# A minibinder for Emiliania huxleyi peptidylprolyl isomerase

Target sequence: GLTKRVVRAGTGECPSEGQSVEVHYTGSLADGSVFDSSRSRGKPIDFTLGMGEVIPGWDLGVSSMQVGEAAVLTIPPEFGYGSSGAGPIPPNATLTFEVELVS

Starting binder: QLKLKREFARKIKKIQMLIIFFSPEQLAKILSKEELKKIKKEYLEYFEYVKKKHKSGDSIIEFYFSSIYKKFEEIEKLKNQ

Predicted starting complex, target first:
């Protein structure tokens, strides 16, 4: 299932549903290939938590993170892009995201 | 106004979960053509709203919306067979 491994503990509060959050991420496939990264763009992305703007694994995973926390999310397809896939992401993919909750 | 936007987002989120967890074949049997058309329209409106709200590079957001849209197209193909 969906799992989180804390890499660096945060010191801030966990965000609430409806809050705008900023995250850095690097996403990779099971073979280790990176399909997307905010770090290569030099800027975190922002989204509104818990509103279905991002995959369910992110809404759930980021909601458990403290500000400043860095973690690795392992996201099975039912919490990711499902049977459809998206762009570089094949159908039924398990994803690995290194995520940092910046704010 | 924020409460209404959150209620709409929850509706869209339920639609997204349904489309992710069920196969296009299963959904083609369950959804009428009219229901699918309405859902597609609502989803595209939500995506446009989300795009306008955020100023950052949004590939992860776009990937998710595109995955849902591709499933709509697949369901439509199955219903037209």
């Amino acid at each position: 299932g969906l799992t989180k491994r804390v890499v660096r503990a945060g010191t801030g509060e966990c965000p609430s549903e409806g809050q705008s959050v900023e995250v850095h991420y690097t996403g990779s496939l099971a073979d280790g290939s990176v399909f997307d990264s905010s770090r290569s763009r030099g800027k975190p992305i922002d989204f509104t938590l818990g509103m279905g703007e991002v995959i369910p694994g992110w809404d759930l995973g980021v909601s458990s993170m403290q500000v400043g926390e860095a973690a690795v999310l392992t996201i099975p397809p039912e919490f990711g892009y499902g049977s459809s896939g998206a762009g570089p992401i094949p159908p039924n993919a398990t994803l690995t995201f290194e995520v940092e909750l910046v704010s | 106004q924020l409460k209404l936007k959150r209620e709409f987002a929850r509706k869209i989120k339920k639609i997204q979960m349904l489309i992710i967890f069920f196969s296009p074949e299963q959904l083609a049997k369950i959804l009428s053509k009219e229901e699918l058309k309405k859902i597609k329209k609502e989803y595209l409106e939500y995506f446009e709203y989300v795009k306008k709200k955020h100023k950052s590079g949004d590939s992860i957001i776009e990937f998710y919306f595109s995955s849902i849209y591709k499933k709509f197209e697949e369901i439509e193909k199955l219903k037209n067979q």

Every structure and binding outcome here is predicted by computation, not measured.

## Around helix 4

The first mutant is R10Q+S56A. Binder R10, in helix 1, has no stable contact, and S56, in a loop, only grazes target residues 43–46. It ranks about level with the starting design, which remains the parent sequence. Q10 hydrogen-bonds to target E17 and A56 holds no contact, with no evident net effect.

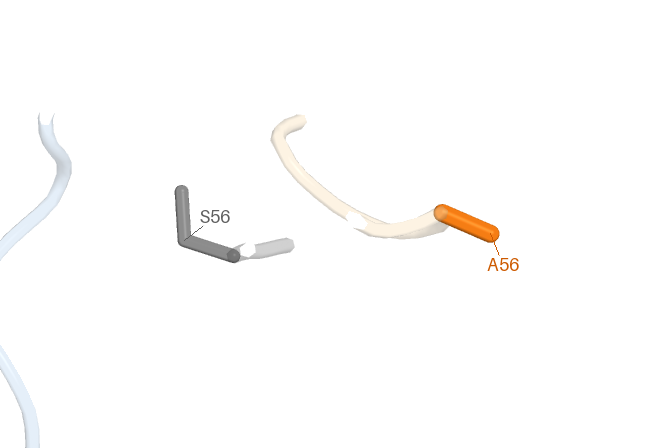
S56A with the old binder overlaid on the new pose (old side chain gray, new orange), with no target residue, otherwise blue, near enough to draw. The close-ups each come from a single predicted structure, whose polar contacts are dashed; the description keeps to bonds found in a majority of the models.

S59P+Y64L changes two residues in helix 4: S59 hydrogen-bonds to target D36, and Y64 lies against target V54, I55, P56 and Y81. The pair is predicted to improve binding and becomes the parent sequence. P59 rests on target D36 and R41, L64 keeps V54 and I55, and the backbone of binder I60 gains a hydrogen bond to target Y81. Proline may steady the helix start, or the smaller leucine may let it seat closer.

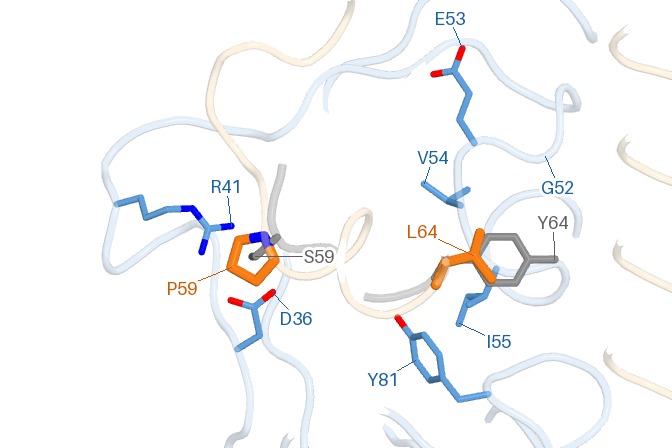
Y64L and S59P near target D36, R41, V54, I55 and Y81.

L4E+S66E replaces residues in helices 1 and 4 that have no lasting target contact. This mutant scores above the parent sequence and is carried forward. E4 stays unengaged, while E66 reaches target A86 and hydrogen-bonds to the G87 backbone. That grip on the loop is the likelier explanation, though neither mutation is tested alone.

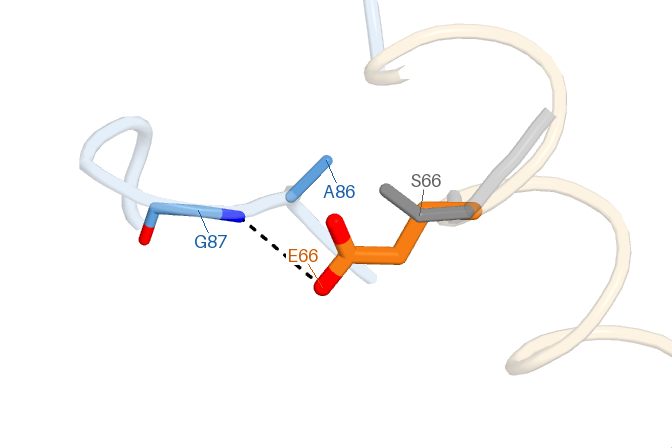
S66E beside target A86 and G87.

In H54R+I60N, the binder's loop histidine touches target D46, F47 and E53, while I60 sits against target Y25, W58 and F97. The mutant ranks worse and is dropped. R54 adds a salt bridge to target E53, but N60 leaves the aromatic cluster and packs only against I45. A polar amide probably suits that oily pocket poorly.

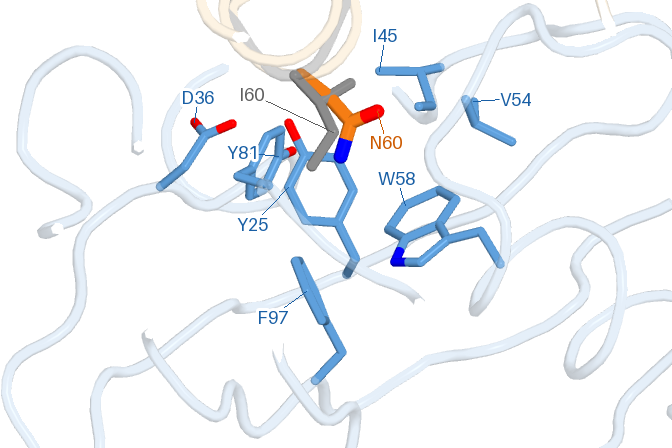
I60N among target Y25, I45, W58 and F97.

## Helices 1 and 4 along the target's loops

F21S+F63D+E66D alters F21, which leans on target E78; F63, which covers target Y81, A86, P88 and I89; and E66, which holds target A86 and G87. It is predicted to diminish binding and is set aside. S21 scarcely reaches the target, D63 loses P88 and I89, and D66 lets go. All three side chains may be too short, and aspartate is a poor partner for a nonpolar loop.

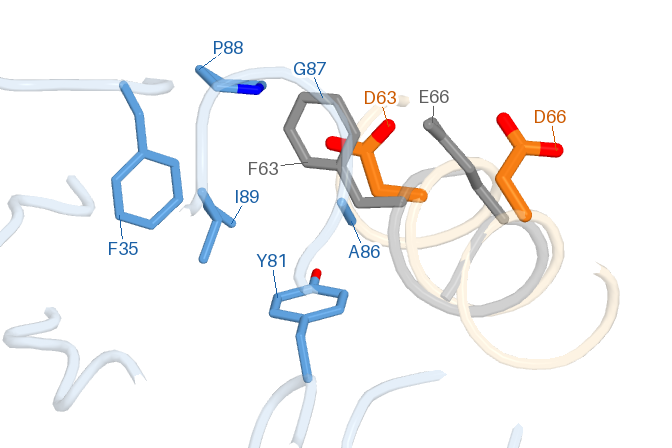
F63D and E66D near target Y81 and A86–I89.

Next comes I20L+Y46A+P59D. Binder I20 touches target P56 and E78, Y46 in helix 3 hydrogen-bonds to the target M51 backbone, and P59 meets target D36. The combination scores below the parent sequence, which stays. L20 trades target E78 for Y81, A46 loses the hydrogen bond, and D59 puts negative charge beside target D36. The lost bond and the repulsion are plausible costs.

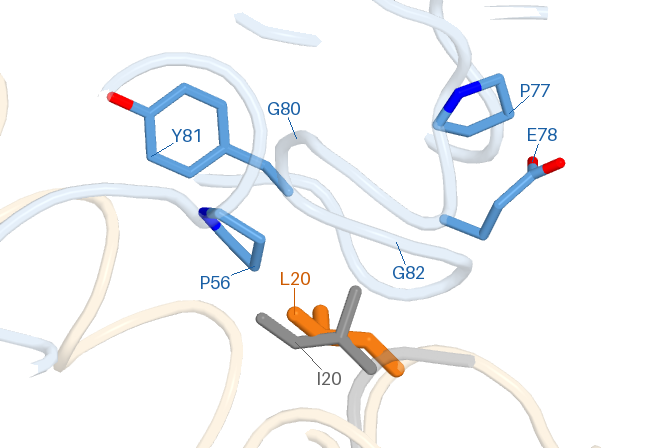
I20L near target P56, E78 and Y81.

I20A+I60L revisits I20, on target P56 and E78, and I60, in the aromatic pocket. It ranks worse and is not kept. A20 loses target P56, whereas L60 retains the pocket contacts and adds I45. Thinner packing at position 20 may be responsible, although leucine's different shape could also matter.

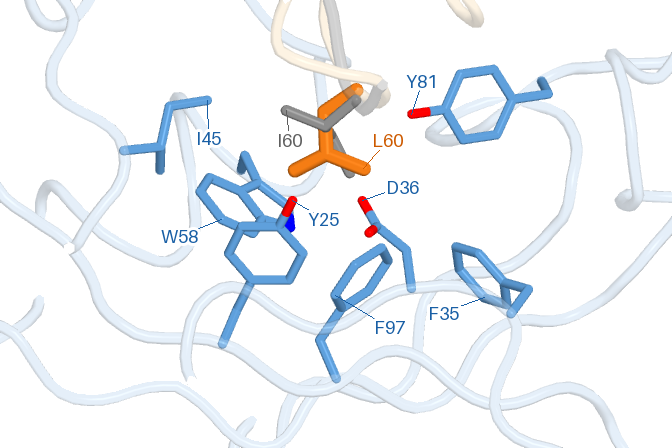
I60L among target Y25, I45, W58 and F97.

Y46F+F63L+S67F changes Y46, bonded to target M51; F63, spread over target Y81, A86, P88 and I89; and S67, which touches target Y81 and bonds through its backbone to S84. These mutations are predicted to impair binding and are discarded. F46 meets target G52 and E53 but has no hydroxyl to bond with, and L63 loses P88 and I89. F67 contacts target Y81 and A86, yet its bulk may displace the helix, since binder I60 loses its backbone bond.

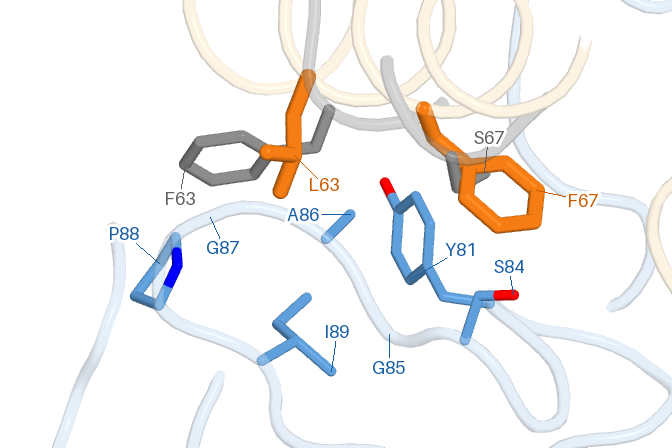
F63L and S67F near target Y81 and S84–I89.

In A9D+K71N, binder A9 rests on target M51, and the K71 backbone hydrogen-bonds to target S84. The mutant scores far below the parent sequence and is dropped. D9 still touches target M51 and N71 bonds to S84, though binder S67 loses its S84 bond. Such modest contact changes hardly explain the size of the fall; pressing a charge against methionine may contribute.

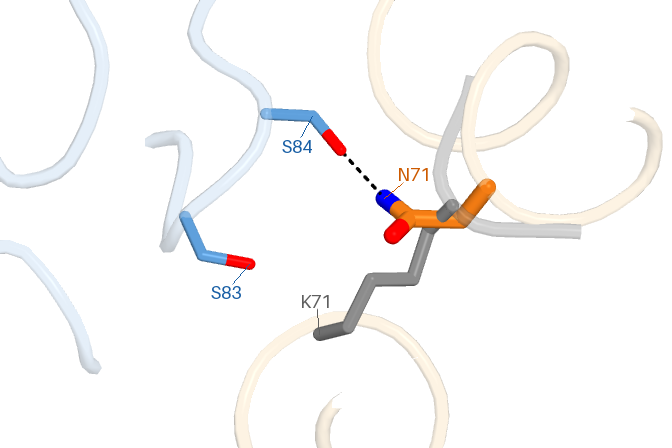
K71N beside target S83 and S84.

I20L+H54R+S67A acts on I20, at target P56 and E78; H54, at target D46, F47 and E53; and S67, at target Y81 and S84. Together they are predicted to boost binding, giving a new parent sequence. Binder L20, A67 and L64 all pack against target Y81, K70 and K71 gain bonds to target S84 and S83, and R54 keeps only the target D46 backbone. Fuller nonpolar cover of Y81 may explain the gain. I20L and H54R also appeared in mutants that ranked worse, so those results could not be pinned on them.

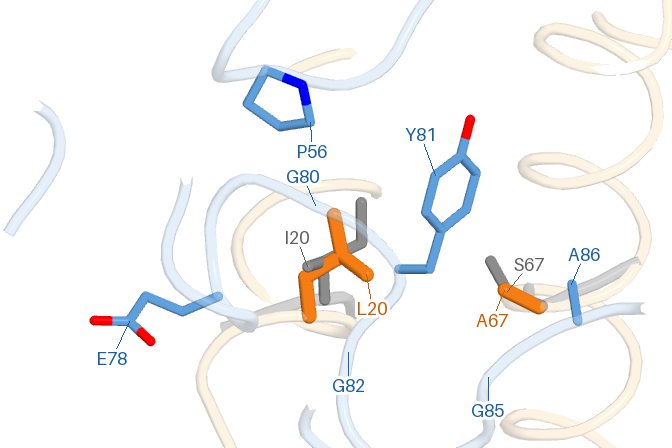
I20L and S67A near target P56, Y81 and A86.

## The aromatic pocket

I60N+F63L changes both I60, against target Y25, W58 and F97, and F63, against target Y81, A86, P88 and I89. It ranks far worse, so the parent sequence stands. N60 merely brushes the pocket, and L63 again gives up target P88 and I89. Two neighboring hydrophobic anchors appear to loosen at once.

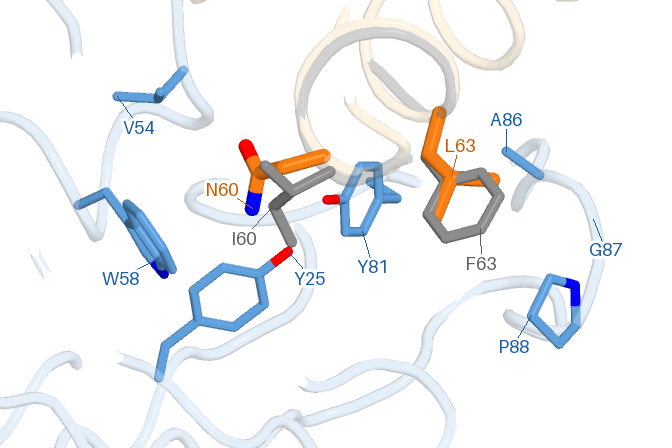
I60N and F63L near target Y25, W58, Y81 and P88.

F22N+I60N pairs the same pocket isoleucine with F22, a loop residue lacking stable target contact. It is predicted to impair binding severely and is not adopted. N22 stays unengaged, N60 packs only against target I45, and binder I61 and L64 lose target I45 and Y81, respectively. The disturbance seems to spread along helix 4.

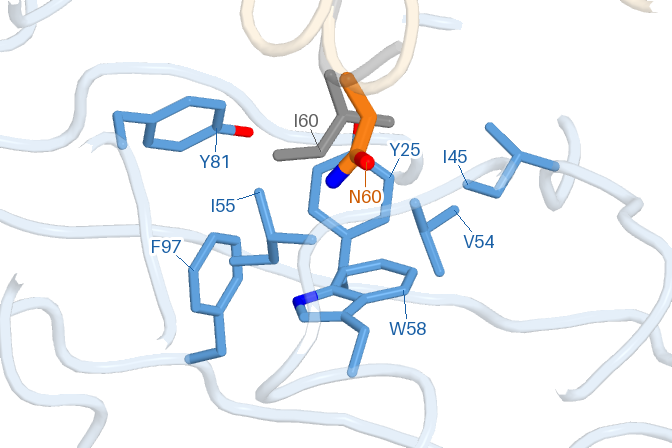
I60N near target Y25, I45, W58 and F97.

K5R+I60N combines K5, which grazes target M51, with I60 in its aromatic pocket. This one scores below the parent sequence and is left behind. R5 and N60 make only faint contacts. Binder R54 forms a salt bridge with target E53, which apparently cannot replace the pocket packing.

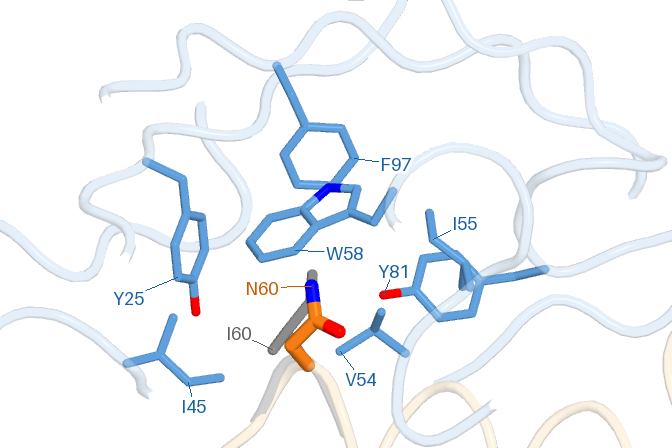
I60N near target Y25, V54, W58 and F97.

I60N+Y69F replaces the pocket isoleucine along with Y69, a helix 4 residue with no persistent target contact. The mutant ranks far worse and is dropped. F69 remains unengaged, and N60 again only skims the pocket. I60N is never tested alone, but its poor showing with every partner points strongly to a need for hydrophobic bulk here.

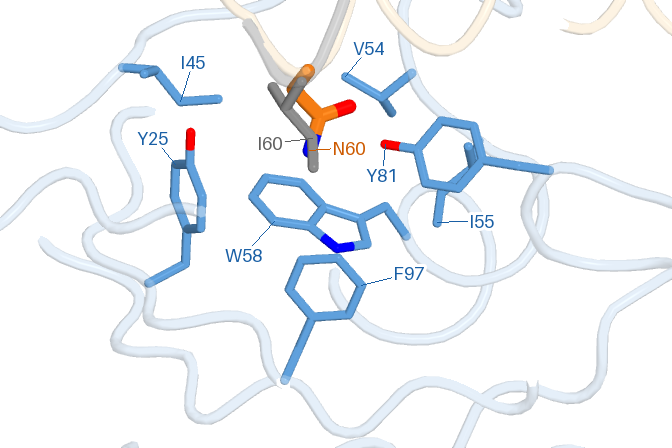
I60N near target Y25, W58, Y81 and F97.

## The rim around the pocket

In F21Y+K53R, binder F21 lies on target E78 and F79, while binder K53 hydrogen-bonds to target T48 and pairs with E53. Predicted binding is about unchanged, and the parent sequence is retained. Y21 keeps only target E78, and R53 disengages. Binder R54 takes up the salt bridge to target E53, perhaps compensating.

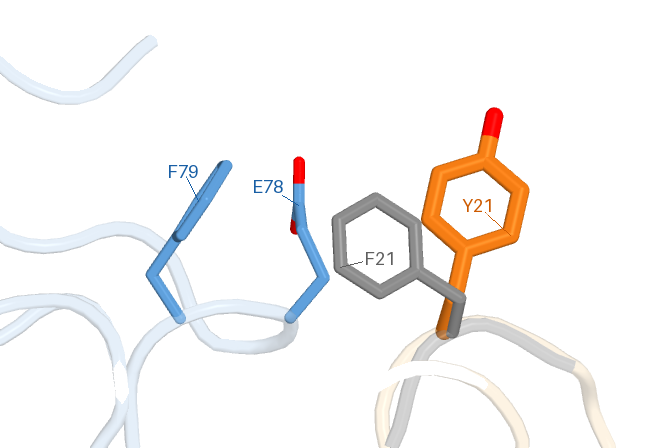
F21Y beside target E78 and F79.

R6Y+A67G changes R6, which lightly touches target E17 and M51, and A67, which packs against target Y81. It is predicted to diminish binding and is not kept. Y6 engages target E17, but G67 and binder L64 both lose target Y81, and binder K70 and K71 lose bonds to target S84. Glycine removes a packing methyl group and may also weaken the helix.

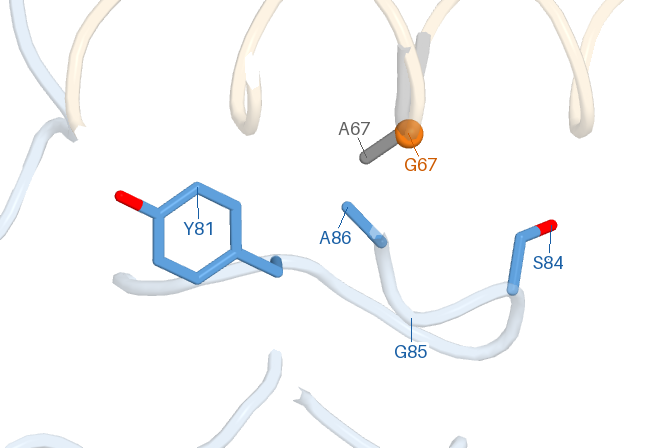
A67G near target Y81 and S84–A86.

## The whole interface

The best design carries L4E+I20L+H54R+S59P+Y64L+S66E+S67A. It ranks far better than the starting design, and its predicted interface is confident.

Final binder: QLKEKREFARKIKKIQMLILFFSPEQLAKILSKEELKKIKKEYLEYFEYVKKKRKSGDPIIEFLFEAIYKKFEEIEKLKNQ

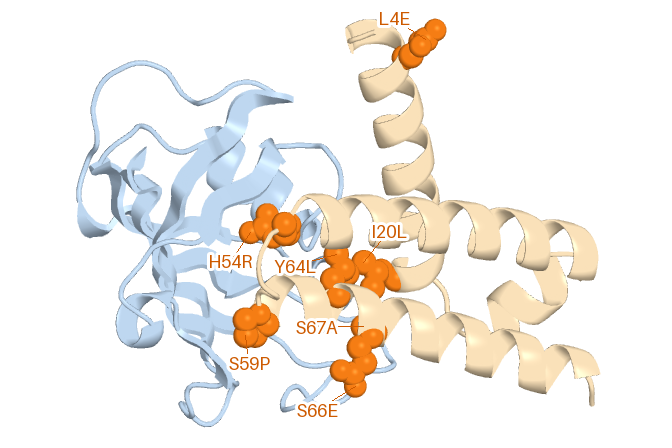
The final complex, target pale blue and binder pale orange, with changed side chains as orange spheres.

The predictions favor a hydrophobic core centered on helix 4: isoleucine at binder position 60 against target Y25, W58 and F97, and phenylalanine at 63 reaching target P88 and I89. They favor surrounding target Y81 with leucines at 20 and 64 and a small alanine at 67, with proline at 59 beside target D36.

Around that core, the favored binder uses polar groups to hold the target backbone: Y46 to target M51, E66 to target G87, and K70 and K71 around target S83–G85. Binder positions 10, 53 and 56 appear more tolerant.

Above all, the predictions argue against asparagine at binder position 60. With less certainty, because the mutations came in groups, they disfavor acids at 9 and 59, smaller side chains at 20, 63 and 66, losing the hydroxyl at 46, asparagine at 71, and either glycine or a bulky ring at 67.